User: My target is a DUF5043 domain-containing protein from Bacteroides, possibly just one domain of it: MLFCAFYLSAQTYYYTTNKTFTESGYTYQCDVQPSDLVRLYNKENQLTYAKWLFKDTGKEPPMSYNINDVEEDTWTKRKCYSIINEAFSNAEKQRMKGRELGICLYIDSDTGKVIEVDFDFLSTEPFATIPVSVYRKIELELKKNIWFVPTAEGKKMNFLIRMWSQEIGATLTAD
The starting design is a 78-residue minibinder: MLTKEQEKFVDILAKELASHYQKGVPDNVMKKTVYILNVRIRLKGDYDELKNAILEKLKENYGEEYYEYFKEFFKEVE

In silico complex, binder last:
Amino acid sequence: MLFCAFYLSAQTYYYTTNKTFTESGYTYQCDVQPSDLVRLYNKENQLTYAKWLFKDTGKEPPMSYNINDVEEDTWTKRKCYSIINEAFSNAEKQRMKGRELGICLYIDSDTGKVIEVDFDFLSTEPFATIPVSVYRKIELELKKNIWFVPTAEGKKMNFLIRMWSQEIGATLTAD
Amino acid sequence: MLTKEQEKFVDILAKELASHYQKGVPDNVMKKTVYILNVRIRLKGDYDELKNAILEKLKENYGEEYYEYFKEFFKEVE
């Protein structure tokens, strides 16, 4: 049946313009730039565009400011990769080969809990063909299963950030 | 040198970054934005060549202040 093969070439791209996604029990926002850069996040997020500041002064750190804001660990990076890798089907992973999903965690500087998450990709990338419910599931799993131990330097900030980009299905190497 | 497609890509990114700077986008948000755009830059061709072209376009079209500002963000890829 050659007839079915022609329909498999079409994919829905959900994130091509600024758009609010109202779902059952949650609402998501995508912001799209002229470069086709998409930022996708829970509309209740307060930190996606917030300034990173010293709590005591309300001032932005210098651009060269680099601190050990959380204690080093051996598990959080691996668990983050695992949560994200397991969120996609094998077919989806094949479409995403060679592309990286951007992830950002916002961390409570006092408790070390993940409090907000957002995602970045291009509106033309396979990540744009994934329903918002998958990103919501990843958000919830990260908030549930990932935490950090803030350092004294980390606790001086209004929040902490962890960002990375990840090819789906890739494993972290010990090297 | 750059292809026509790469030149268009450079022009779009320089204009977008300049617009964010003009709007007063916080440094941490700008850092995150450049970090993600770097992934796209690497996919589009030689990273150093394209990065330098973007920085020079910023300088040419918007001035030395823009070049100096954005140069720091392209260094903070981790």
Where does it sit on the target?

Model: Binder helix 2 lies across the target's strands, meeting Arg39, Tyr106, Asp118, Asp120 and Met163. Helix 1 reaches the target loop around Ser35, and helix 4 rests against Met63 in another target loop. All structures and binding effects here are computed, not measured.

User: Each mutant is compared with the baseline, the best design so far. What does E76N do?

Model: E76N gives a predicted gain and becomes part of the baseline. Glu76, in binder helix 4, only grazes target Met63 and Ser64, and Asn76 only grazes Met63. Removing a negative charge may help, but such faint contacts do not explain the result.

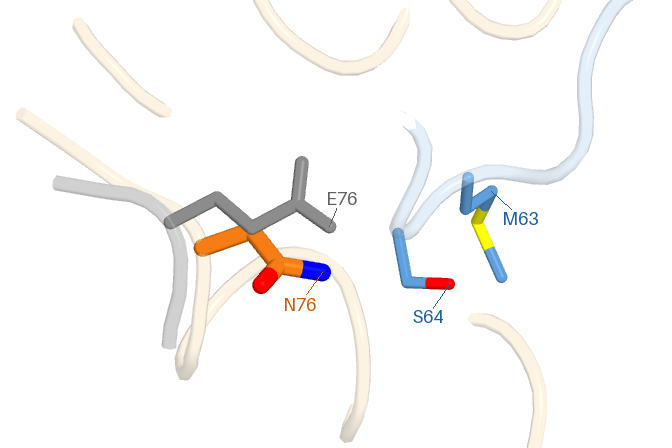
E76N beside target Met63 and Ser64, with the old side chain gray, the new one orange and target residues blue. Here and below, any dashes link polar atoms that lie close in one sampled model; only those that persist from model to model count as bonds in the text.

User: What about E16Q, in helix 1?

Model: E16Q causes a large predicted loss. Binder Glu16 lies against target Gln33 and Pro34 and hydrogen-bonds to both the backbone and side chain of Ser35. With glutamine, the binder cannot be placed reliably. The two side chains are nearly the same size, which suggests that this loop needs the charged carboxylate, a stronger hydrogen-bond acceptor than an amide.

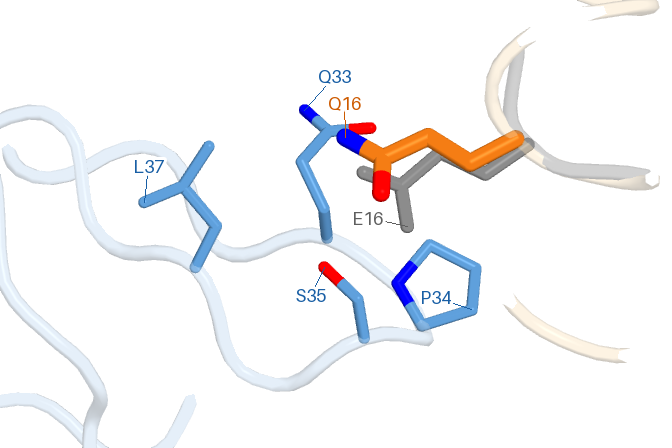
E16Q overlaid on the baseline pose, near target Gln33, Pro34 and Ser35.

User: How does R40A fare?

Model: Predicted binding is essentially unchanged with R40A, so the baseline keeps arginine. Arg40, in binder helix 2, forms a salt bridge with target Glu125, hydrogen-bonds to the Glu100 backbone and touches Leu122. Alanine retains only the Leu122 contact. Elsewhere, binder Val39 leaves target Glu100, while binder Leu13 settles against target Ser35. The arginine's polar contacts seem to add little overall, perhaps because water competes for them.

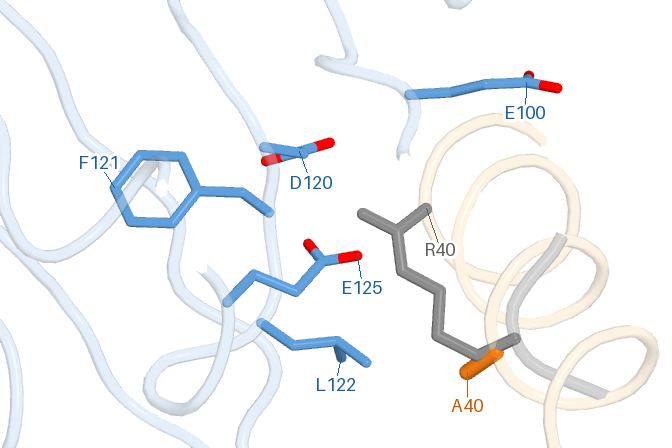
R40A with target Glu100, Leu122 and Glu125.

User: What happens with Y35N?

Model: The predicted effect of Y35N is negative. Tyr35, in binder helix 2, rests on target Met163 and Trp164 and hydrogen-bonds to the Ser165 backbone. Asparagine just brushes Met163, and is probably too short and polar to cover the surface beneath the ring.

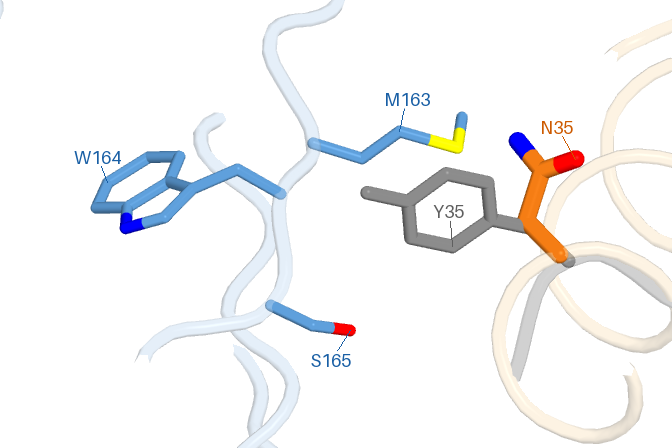
Y35N with target Met163, Trp164 and Ser165.

User: And V39I, a turn further along?

Model: V39I makes no appreciable difference to predicted binding, and valine stays. Binder Val39 touches target Glu100, and isoleucine keeps that contact while also reaching Ser165. There appears to be room for the extra carbon, but little reward from these polar neighbors.

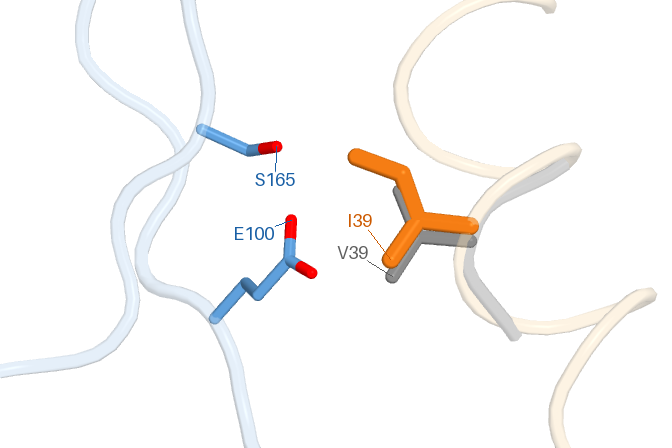
V39I beside target Glu100 and Ser165.

User: What does V29L do?

Model: Predicted binding is weaker with V29L. Either side chain, early in binder helix 2, contacts target Tyr49, but the mutant loses the hydrogen bond from binder Thr33 to target Arg39. The longer leucine may nudge the helix enough to disturb a contact one turn away.

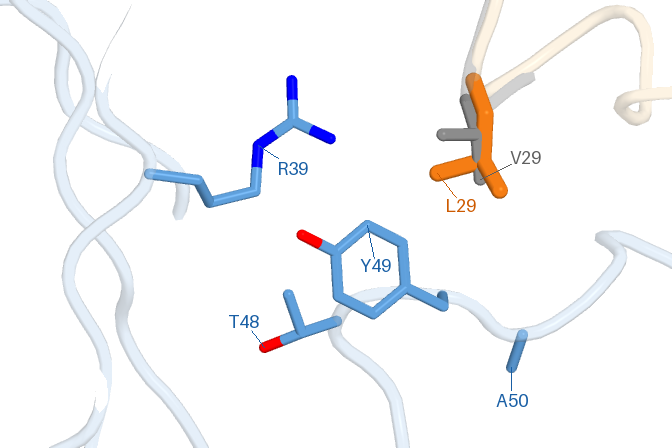
V29L with target Arg39, Thr48, Tyr49 and Ala50.

User: How does Y35V compare with the baseline?

Model: Y35V greatly reduces predicted binding. Valine still meets target Met163, but gives up tyrosine's contact with Trp164 and its hydrogen bond to Ser165. Binder Ile12 also parts from target Pro34. Together with Y35N, this points to a need for the large aromatic side chain, since a small hydrophobic one does not stand in for it.

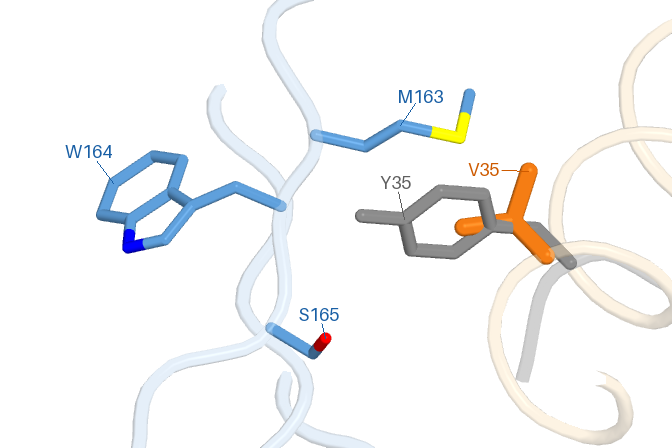
Y35V with target Met163, Trp164 and Ser165.

User: What about E16D?

Model: The predicted effect of E16D is roughly neutral, and the baseline keeps Glu16. Aspartate touches target Ser35 and hydrogen-bonds to its side chain, but lacks glutamate's bond to the backbone and its contacts with Gln33 and Pro34. Binder His20 now meets target Gln33, while binder Ile12, Asp27 and Leu43 lose their respective contacts with target Pro34, Glu60 and Arg99. Set beside E16Q, this suggests that charge matters more here than length.

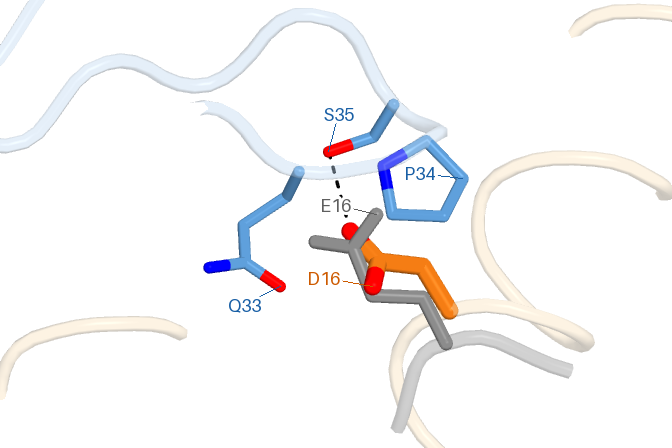
E16D beside target Gln33, Pro34 and Ser35.

User: And E16W?

Model: Predicted binding is far weaker with E16W. No dependable arrangement of the complex emerges, so the new contacts are unknown. Tryptophan is bulky and cannot accept hydrogen bonds from target Ser35 as glutamate does, which fits the apparent preference for a carboxylate.

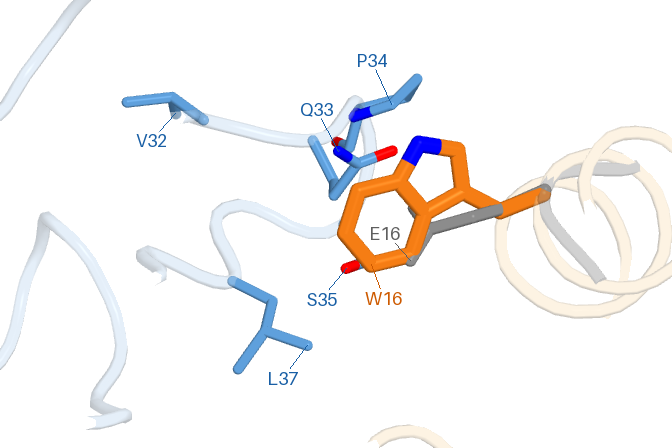
E16W overlaid on the baseline pose, near target Gln33, Pro34, Ser35 and Leu37.

User: What happens with E72Y, in helix 4?

Model: E72Y leaves predicted binding about where it was and is not carried forward. Binder Glu72 already leans on target Met63. Tyrosine does the same and adds a hydrogen bond to that residue's backbone. A new bond can merely replace one made with water, which may be the case here.

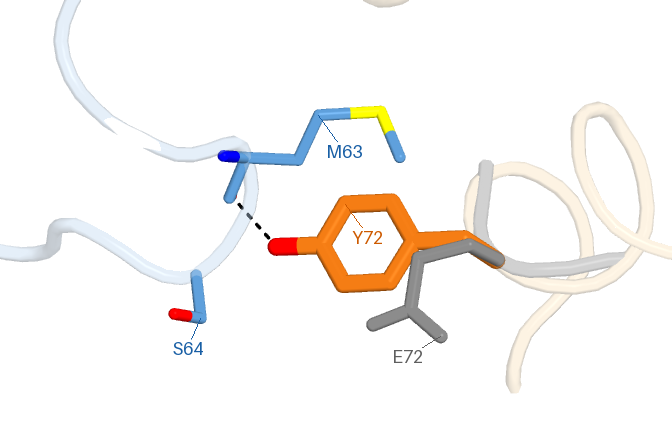
E72Y beside target Met63 and Ser64.

User: How does K32E fare?

Model: K32E has a strongly negative predicted effect. Lys32, in binder helix 2, forms salt bridges with target Asp118 and Asp120, hydrogen-bonds to Tyr106, and lies against Arg39, Cys104 and Met163. The mutant's position on the target is uncertain. Although the nearby positive charge of target Arg39 might seem to invite a glutamate, repulsion from the aspartates probably dominates.

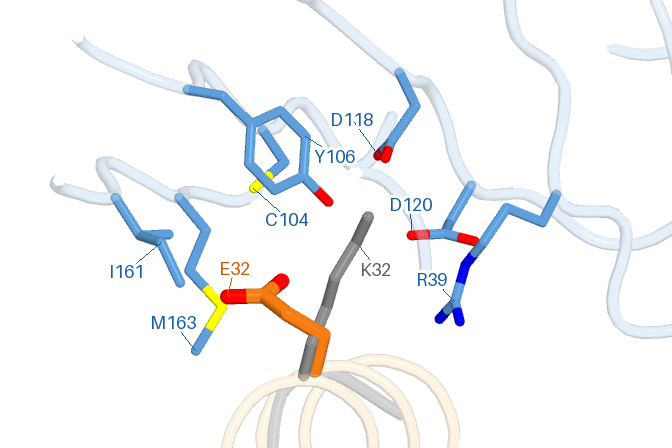
K32E overlaid on the baseline pose, among target Arg39, Tyr106, Asp118 and Asp120.

User: What does L13T do?

Model: L13T brings a predicted loss. Leu13, in binder helix 1, makes only glancing contact with target Ser35, and threonine has no consistent contact with the target. Binder Arg40 picks up a contact with target Phe121. These changes do not account for the loss; one possibility is that threonine, a poorer helix former, unsettles helix 1.

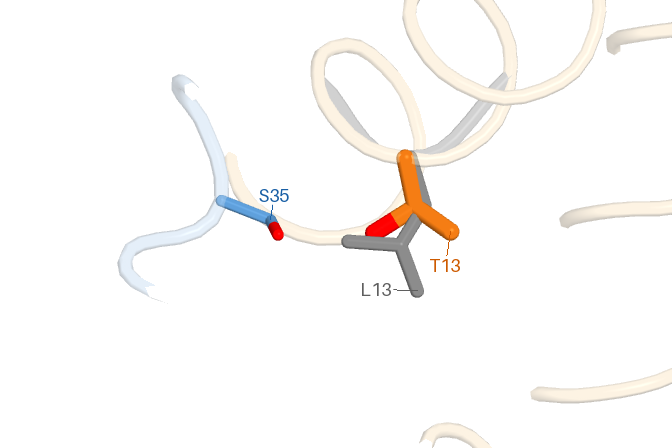
L13T near target Ser35.

User: What about R40Y?

Model: Predicted binding is sharply reduced by R40Y, and the complex no longer has a well-defined geometry. Tyrosine cannot reproduce arginine's salt bridge to target Glu125, but alanine lacks it too and is tolerated. The likelier problem is fitting a broad, rigid ring near target Glu100 and Leu122, where flexible arginine can bend.

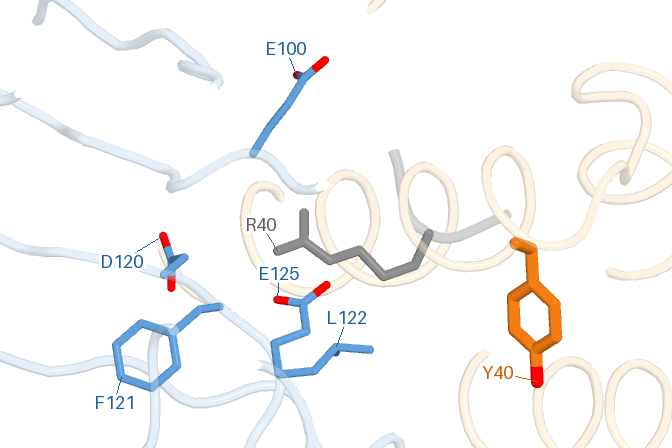
R40Y overlaid on the baseline pose, near target Glu100, Leu122 and Glu125.

User: And L43K?

Model: L43K yields neither a clear predicted gain nor a loss, so leucine stays. Leu43, late in binder helix 2, sits against target Arg99, whereas lysine hydrogen-bonds to the backbone of target Gly98. This looks like an even trade at the edge of the site.

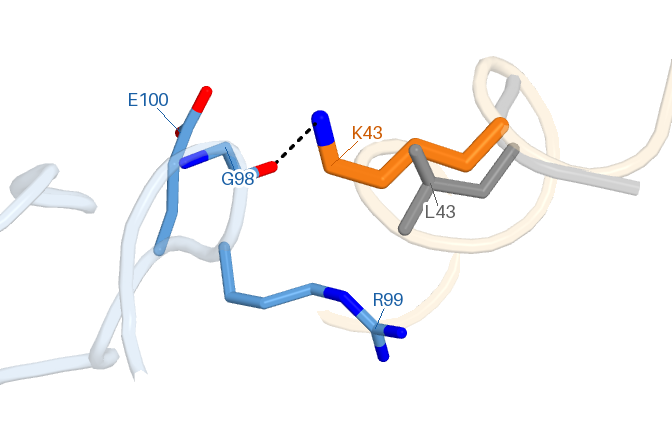
L43K with target Gly98, Arg99 and Glu100.

User: What happens with F73V?

Model: Predicted binding is stronger with F73V, which joins E76N in the baseline. Both phenylalanine and valine contact target Met63 from binder helix 4, so the visible difference lies with their neighbors. Binder Lys31 now touches Met63 and hydrogen-bonds to its backbone, and binder Asn76 makes fuller contact with it. The smaller side chain plausibly lets the binder close more snugly around this methionine.

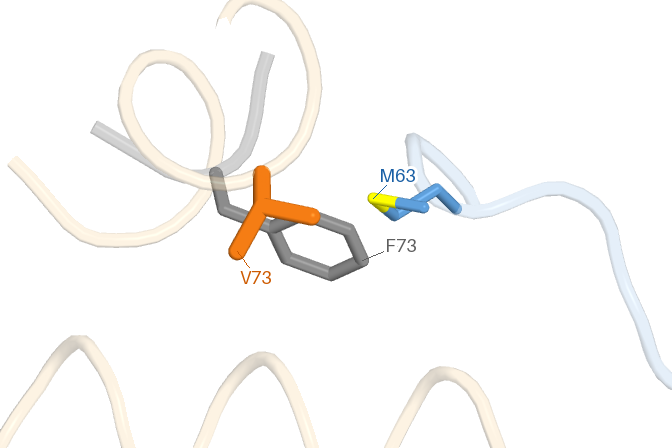
F73V beside target Met63.

User: How does K31D fare?

Model: K31D produces a large predicted loss. In the baseline, Lys31 reaches from binder helix 2 to target Met63 and its backbone, but the mutant has no trustworthy placement. Aspartate is much shorter and cannot donate a side-chain hydrogen bond to a backbone carbonyl, which may explain the loss. The reversed charge could also contribute.

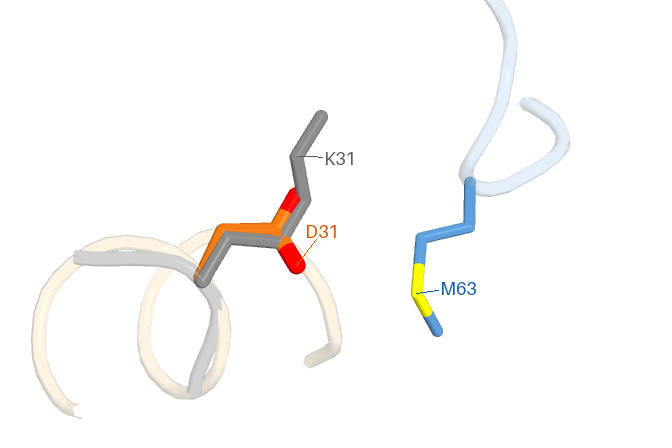
K31D overlaid on the baseline pose, beside target Met63.

User: Which design comes out best overall?

Model: The best carries E76N and F73V: MLTKEQEKFVDILAKELASHYQKGVPDNVMKKTVYILNVRIRLKGDYDELKNAILEKLKENYGEEYYEYFKEVFKNVE
Its predicted binding is much stronger than the starting design's, and its interface is modelled with confidence. Both mutations lie in helix 4, next to target Met63.

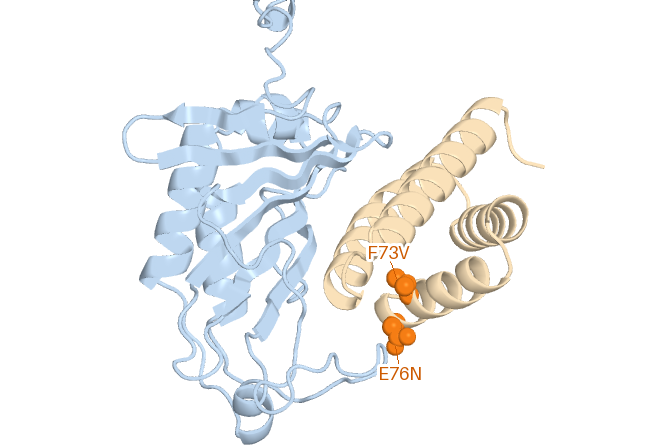
The final complex, with the target pale blue, the binder pale orange and the E76N and F73V side chains as orange spheres.

User: What does this target want from a binder?

Model: The predictions favor a lysine at binder position 32, facing target Asp118, Asp120 and Tyr106, and a tyrosine at 35, covering target Met163 and Trp164. At binder position 16 they favor a carboxylate, glutamate or aspartate, to hydrogen-bond with target Ser35. Around target Met63, the preferred binder residues are lysine at 31, a compact valine at 73 and a neutral asparagine at 76. Valine at 29 and leucine at 13 are also worth keeping, though each is compared with only one alternative.

Other binder positions are more forgiving. Isoleucine at 39, alanine at 40, lysine at 43 and tyrosine at 72 each leave predicted binding about the same, so a contact gained or lost need not matter.

In the binder, the predictions argue against acidic residues at 31 or 32, uncharged replacements at 16, small side chains at 35, a bulky ring at 40, leucine at 29 and threonine at 13.